Side-chain preferences of a nanobody against a Leptospira outer membrane efflux domain protein

The surface covered by the nanobody in this work was largely helical, with a short stretch of loop, and mixed charged, polar and hydrophobic side chains. It belonged to an outer membrane efflux domain protein from Leptospira, of which the sequence may represent a single domain.

The target sequence was: MKLSIKEELENRYATILAGKDILEGAKKRREEANKFYRGLSERFRQGRFTAVAVKTALDNVIQSELQVAQAKIQLNIDILRYELAKNHIFEKFGVNVNDIIDRLMKMTDTKQTDLKF

The starting nanobody was: QVQLVESGGGLVQAGGSLRLSCAASGSISSDNIMGWYRQAPGKQRELVAAINRGGFTFYADSVKGRFTLSRDNAKNTVYLQMNSLKPEDTAVYYCNVDDGGQYWGQGTQVTVSS

Backbone model:
């Protein structure tokens, strides 16, 4: 149980890091899709490309926006799952954290009682 | 001045494959579009496929699913993999670089026999 909880947190954190990389990749793809659309649109106005080519480039921009949105949503879900897992651990250890502090004060004998606060 | 070196054309039977290459030498802007046009006898030159530095592509409907355009940015070279060739694909294929000006290859003949 305790080793599984530590491994779960480590795996969820690794998933968040992977999700950030995916989001950055999607943002870079969006930037390049927009460059293609703007480039074809300019050349279309000059008679050097077809309206169909510009429409295809616009469809790529739309698809890249969907990919960015999807990556953002998934990253937020992964972050929320990580926070929920941490809250579950704090619920179990919250009671024990106070007990641990009390035990440490008792085990350190006079060190804590010698310090006037 | 940009120079375009084309290769890979020829005669092939229907259903066969060819791979065209085009290397651009000289100074071209980083915002360029490379691709291929073709012109069959008695017809106007048509855009076949185009690709930018980011790898985004356009394909004419007549070649979608059969032709694949790819690009090596380090070499300023594009490759057109033509699969499932049809007699209707017979044309002179021209490499094109568009970086604000247009540069054309001399063309390479592709002939697809039935």
């Amino acid at each position: 149980m305790k080793l599984s909880i530590k491994e779960e947190l480590e795996n969820r954190y690794a998933t968040i890091l992977a999700g950030k990389d995916i989001l950055e990749g999607a943002k870079k793809r969006r930037e390049e899709a927009n460059k293609f659309y703007r480039g074809l649109s300019e050349r279309f106005r000059q008679g050097r490309f077809t309206a169909v080519a510009v429409k295809t480039a616009l469809d790529n921009v739309i698809q890249s926006e969907l990919q960015v949105a999807q990556a953002k949503i998934q990253l937020n879900i992964d972050i929320l799952r990580y926070e929920l897992a941490k809250n579950h651990i704090f619920e179990k250890f919250g009671v024990n954290v106070n007990d641990i502090i009390d035990r440490l004060m008792k085990m350190t004998d006079t060190k804590q009682t010698d310090l006037k606060f | 001045q940009v120079q375009l070196v084309e290769s890979g054309g020829g005669l092939v039977q229907a259903g066969g494959s060819l791979r065209l290459s085009c290397a651009a030498s000289g100074s071209i802007s980083s915002d360029n579009i490379m691709g291929w046009y073709r012109q069959a006898p008695g017809k106007q030159r048509e855009l076949v496929a185009a690709i930018n530095r980011g790898g985004f592509t356009f394909y004419a409907d007549s070649v979608k699913g059969r032709f694949t355009l790819s690009r090596d940015n380090a070499k300023n070279t594009v490759y057109l993999q033509m699969n499932s060739l049809k007699p209707e694909d017979t044309a002179v294929y021209y490499c094109n670089v568009d970086d604000g000006g247009q540069y054309w290859g001399q063309g390479t003949q592709v002939t697809v026999s039935s």

All structures and effects described here came from computational prediction, and none was confirmed by experiment. Residues are numbered sequentially along each chain, without an antibody numbering scheme, and swaps always refer to the nanobody. The starting design could not be placed reliably on the target.

The first mutant, I33D/F56S, was predicted to bind worse than the starting design. It exchanged hydrophobic side chains in CDR1 and CDR2 for small polar ones, leaving less nonpolar surface to bury. Neither design had a dependable pose, so contacts could not explain the loss.

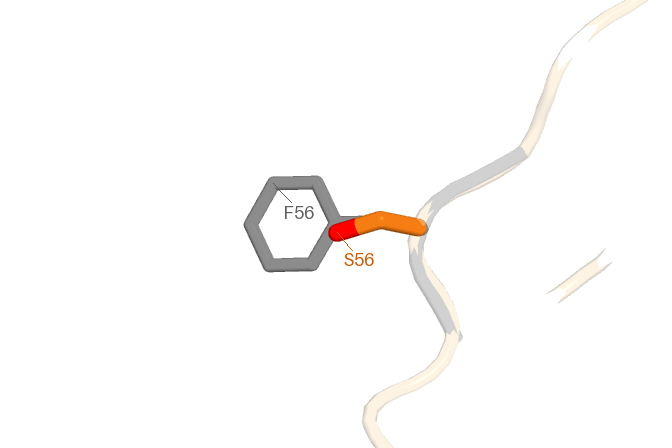
F56S, with the old binder laid onto the new pose and no target residue near enough to draw; close-ups show old side chains in gray, new ones in orange and target residues in blue. Throughout, dashed lines are the polar contacts of just the one model drawn; the text goes by what most predictions agree on, which may be fewer bonds.

With I33L/A50D/D98N, predicted affinity also decreased. These swaps reshaped a CDR1 side chain, added a charge in CDR2 and removed one from CDR3. The placement remained uncertain, and the starting design was kept.

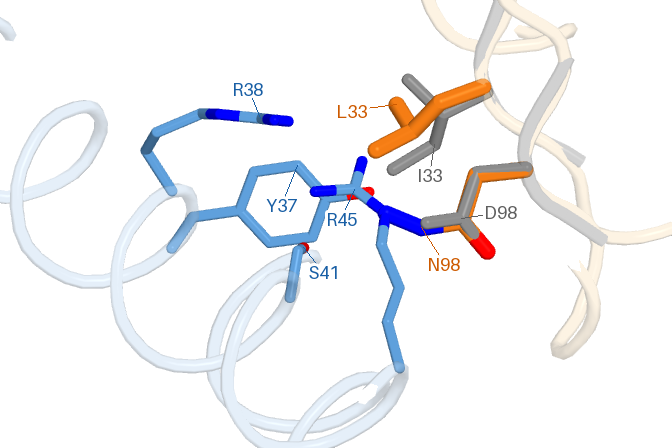
I33L and D98N with target Tyr37, Arg38, Ser41 and Arg45, the old binder laid onto the new pose.

F56Y/D99N/G100D left predicted affinity essentially unchanged. It added a hydroxyl to a CDR2 ring and moved a negative charge one step along CDR3. There was still no trustworthy pose to interpret, and the swaps were dropped.

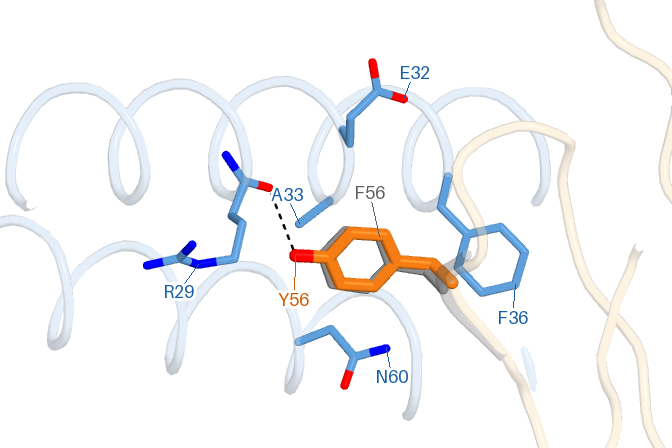
F56Y with target Arg29, Glu32, Ala33, Phe36 and Asn60.

For I28L/D99E/G100E, predicted affinity increased greatly. The nanobody now took up a defined position, in which its Glu99 in CDR3 formed a hydrogen bond involving backbone with target Arg48. Its Leu28 in CDR1 and Glu100 in CDR3 made no consistent contact. A more acidic CDR3 may have suited the target's Arg43 and Arg48, although no single swap could be credited. This became the best design so far, and all three swaps were carried forward.

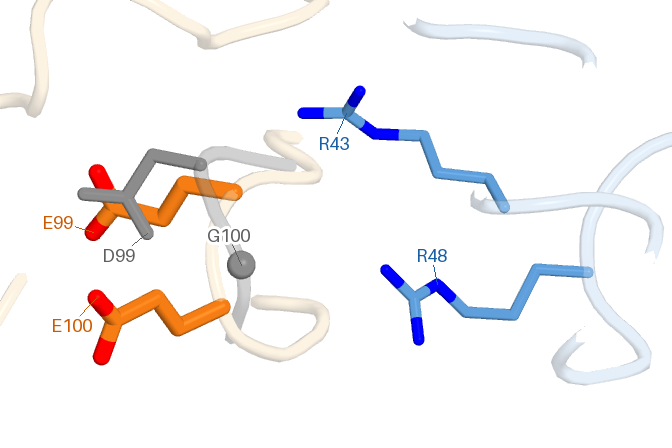
D99E and G100E with target Arg43 and Arg48.

The CDR2 mutant N52D/G54A was predicted to bind better again. Nanobody Asp52 lay against target Phe36 just as the similarly shaped asparagine had, while Ala54 rested on target Glu32, which glycine had only grazed. The added methyl group may have filled a gap or steadied the loop, but its effect was not separated from that of the new charge. Both swaps were retained.

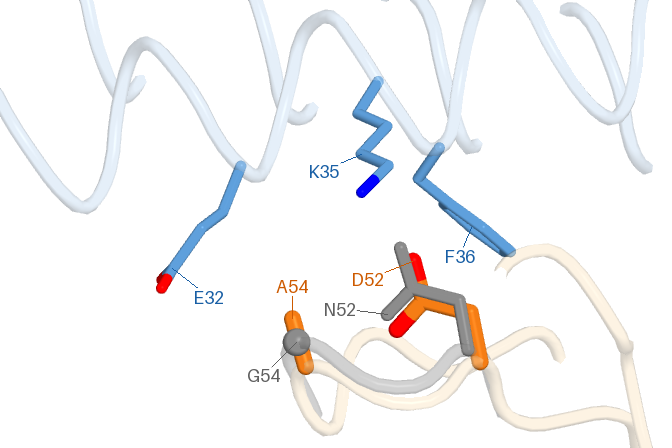
N52D and G54A with target Glu32, Lys35 and Phe36.

T57Y/F58I, also in CDR2, increased predicted affinity. Nanobody Phe58 had contacted target Val52, Ala53 and Thr56, whereas Ile58 gave up Val52, kept the others and reached Phe36 and Leu40. The branched aliphatic chain plausibly fitted this hydrophobic patch better than a flat ring. Nanobody Tyr57, like the threonine before it, only brushed target Phe36 and Thr56, and it lost a faint contact with Asn60. The pair was adopted in the best design so far.

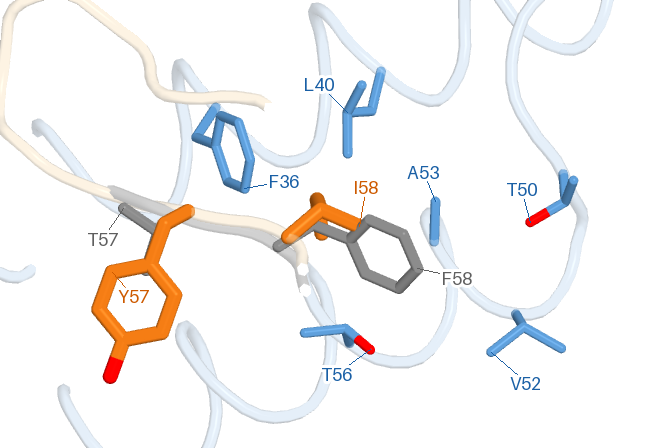
F58I and T57Y with target Phe36, Leu40, Val52, Ala53 and Thr56.

D31S/E99D was predicted to bind worse than that design. Ser31 in CDR1 preserved the backbone hydrogen bond with target Arg43 but removed a negative charge beside it. In CDR3, the shorter Asp99 lost the bond with target Arg48. Either change could have been responsible, and neither was kept.

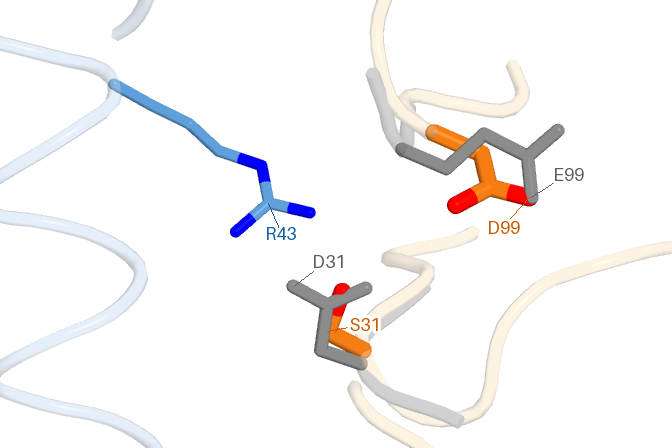
D31S and E99D with target Arg43.

Predicted affinity decreased with I58F/E99D. Nanobody Phe58 returned to target Val52 at the expense of Phe36 and Leu40, and Asp99 again failed to engage target Arg48. New packing between nanobody Asp98 and target Arg43 evidently did not compensate. The result was consistent with a preference for both Ile58 and Glu99.

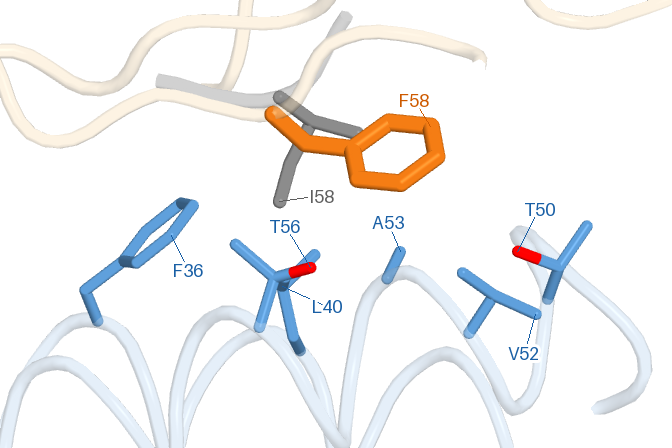
I58F with target Phe36, Leu40, Val52, Ala53 and Thr56.

D52Q/I58V/E99D caused a large decrease in predicted affinity, and the nanobody could no longer be placed with confidence. The swaps lengthened and neutralized the residue facing target Phe36 and shortened those facing Leu40 and Arg48. E99D had accompanied milder losses before, which suggested that the CDR2 swaps added to the damage.

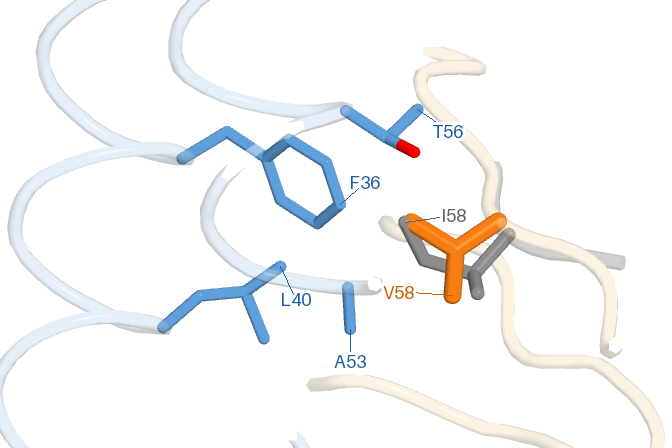
I58V with target Phe36, Leu40, Ala53 and Thr56.

The mutant I33G/D52L/F56W was predicted to bind much worse. In the best design so far, nanobody Ile33 sat against target Leu40, Arg43 and Phe49, Asp52 against Phe36, and Phe56 across Arg29, Glu32, Ala33, Phe36 and Asn60. Glycine may have left a cavity and tryptophan may have crowded the helices, but the mutant had no reliable pose in which to check this.

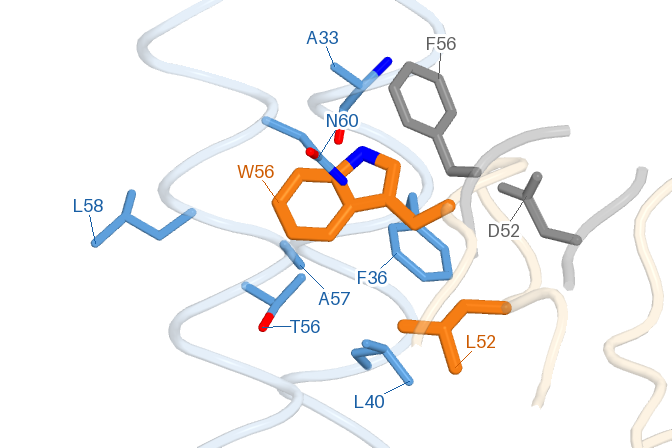
F56W and D52L with target Ala33, Phe36, Leu40, Thr56 and Asn60, the mutant laid onto the earlier design's pose.

Under D31A/D52G, predicted affinity fell steeply. Nanobody Ala31 lost the hydrogen bond with target Arg43, Gly52 scarcely reached Phe36, and Asp98 no longer packed against Arg48. Nanobody Ile33 and Ala50 gained contacts with target Phe36 and Phe49, respectively, but these apparently did not make up for removing two acidic side chains near a basic surface.

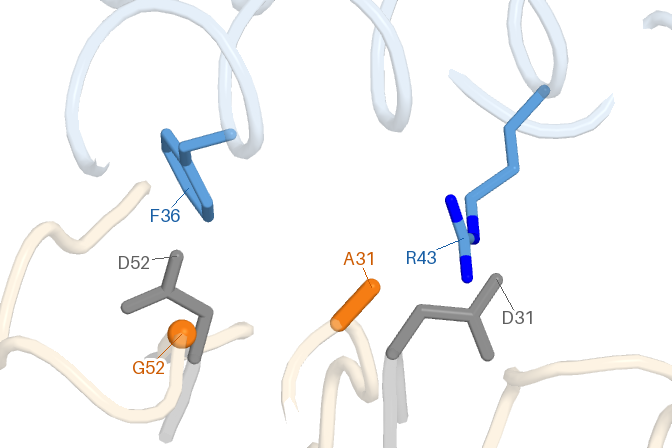
D31A and D52G with target Phe36 and Arg43.

D52W/F56R was predicted to bind far worse. Both original residues had touched target Phe36, and no credible pose survived their replacement. Tryptophan was perhaps too bulky, while arginine put a positive charge where a nonpolar ring had lain beside target Arg29.

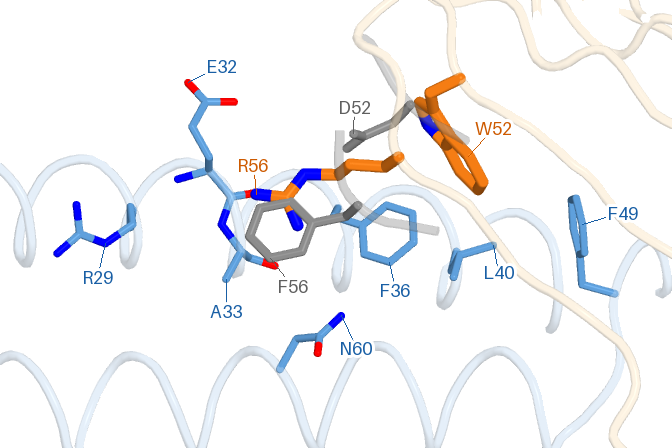
F56R and D52W with target Arg29, Glu32, Ala33, Phe36 and Asn60.

A large drop in predicted affinity followed I33W/D52F/D98E, which also left the placement unresolved. Nanobody Asp98 in CDR3 had formed salt bridges with target Arg43 and Arg48 and a backbone hydrogen bond with Arg43, and had nestled against Arg48 and Phe49. Glutamate's extra length might have disturbed this network, though the larger side chains at 33 and 52 could equally have been at fault.

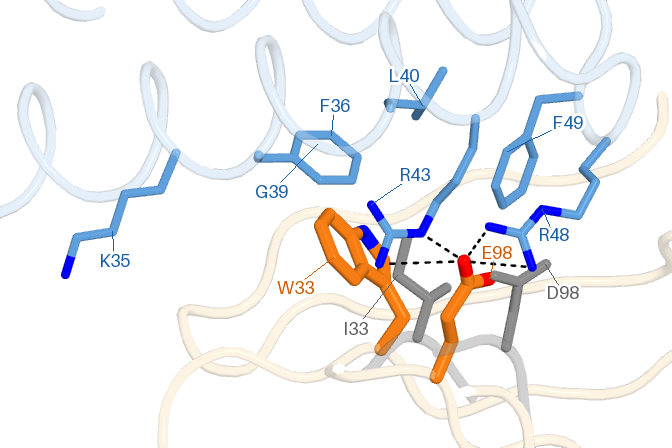
I33W and D98E with target Phe36, Leu40, Arg43, Arg48 and Phe49.

D52L/I58L/E99D decreased predicted affinity sharply and gave no dependable pose. Leucine removed the charge at nanobody position 52 and moved the branch point at 58, both beside target Phe36, while Asp99 shortened the residue that had bonded with Arg48. Extra hydrophobicity next to the target's ring was thus not sufficient in this combination.

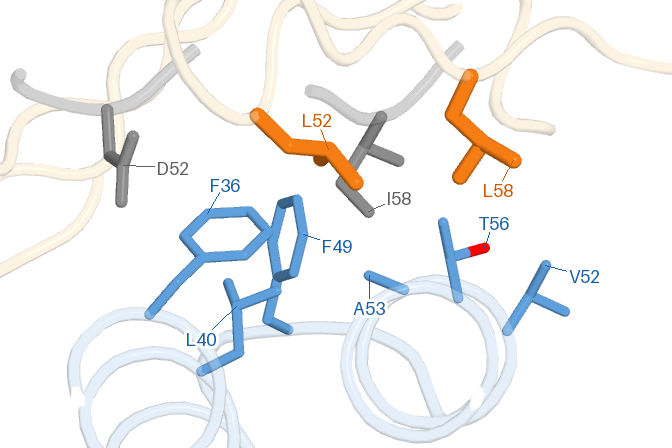
I58L and D52L with target Phe36, Leu40, Phe49, Ala53 and Thr56.

D31S/D52S was predicted to bind much worse. Nanobody Ser31 kept the backbone bond with target Arg43 and Ser52 still met Phe36, so the contacts did not explain the loss. D31S had earlier been part of a milder decrease, which pointed tentatively to Asp52, or to the combined loss of negative charge.

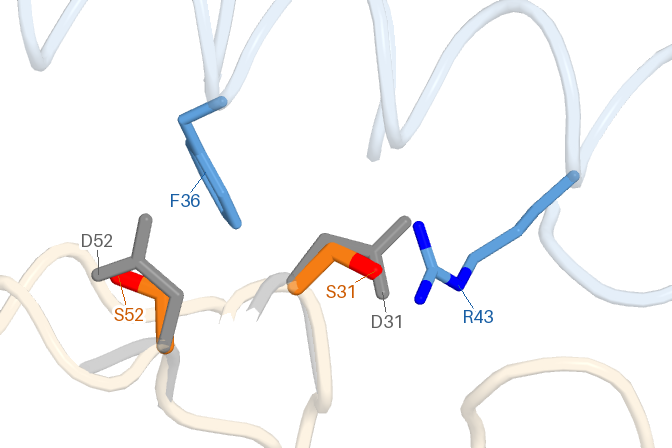
D52S and D31S with target Phe36 and Arg43.

With I33F/D52E, predicted affinity decreased greatly. Nanobody Phe33 kept isoleucine's partners and added target Phe36, which Glu52 also still touched. Elsewhere, nanobody Asp31 gained a salt bridge with target Arg43, Ile58 exchanged target Thr56 for Phe49, and the backbone bond of Glu99 moved from Arg48 to Arg43. The larger side chains may have nudged the nanobody into a poorer fit, despite the new contacts and unchanged charge.

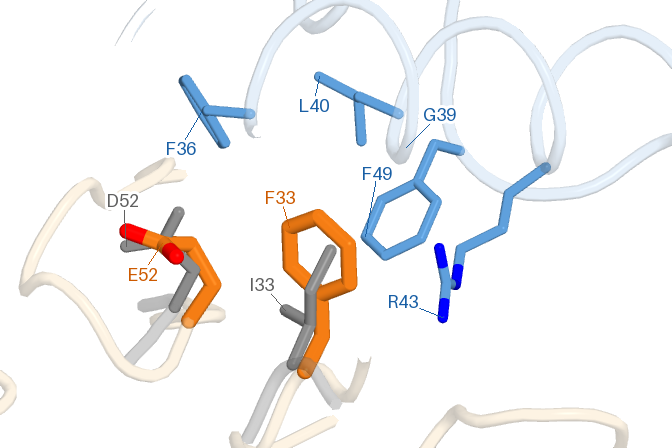
I33F and D52E with target Phe36, Leu40, Arg43 and Phe49.

The best design overall was therefore the sixth mutant, carrying I28L/N52D/G54A/T57Y/F58I/D99E/G100E. It was predicted to bind far better than the starting design, although its interface was modelled with only moderate confidence.

Its sequence was: QVQLVESGGGLVQAGGSLRLSCAASGSLSSDNIMGWYRQAPGKQRELVAAIDRAGFYIYADSVKGRFTLSRDNAKNTVYLQMNSLKPEDTAVYYCNVDEEGQYWGQGTQVTVSS

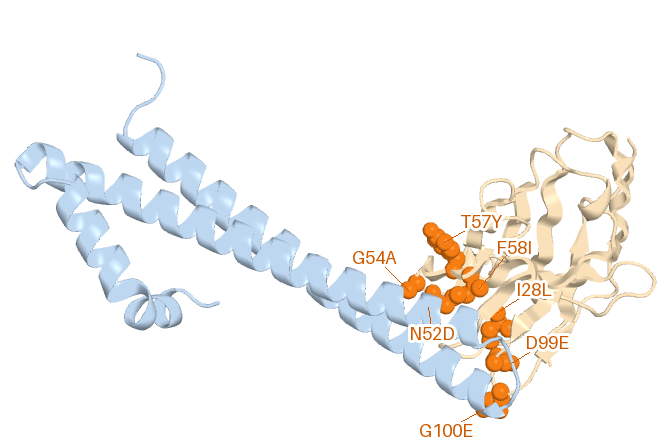
The final complex, with the target in pale blue, the nanobody in pale orange and side chains differing from the start as orange spheres.

Overall, the predictions favored a binder that met the target's Phe36, Leu40 and Phe49 with closely fitting hydrophobic side chains, and its Arg43 and Arg48 with acidic ones. On the nanobody, Ile33, Phe56 and Ile58 supplied most of the nonpolar surface, with framework Leu47 against target Phe49. The small Ala54 touched target Glu32 and made a backbone hydrogen bond with Arg29. Nanobody Asp98 bridged Arg43 and Arg48, supported by Asp31, the longer Glu99 and, against Arg48, Gln102.

Nanobody position 52 appeared to need a short side chain, preferably aspartate, although asparagine also allowed a defined pose. Every mutant that replaced Asp52 was predicted to bind far worse, but each carried other swaps, so this preference remained an inference. With the same caveat, the predictions argued against glycine or aromatic rings at 33, tryptophan or arginine at 56, replacing Ile58, removing the charge at 31, and changing the length of the acids at 98 and 99.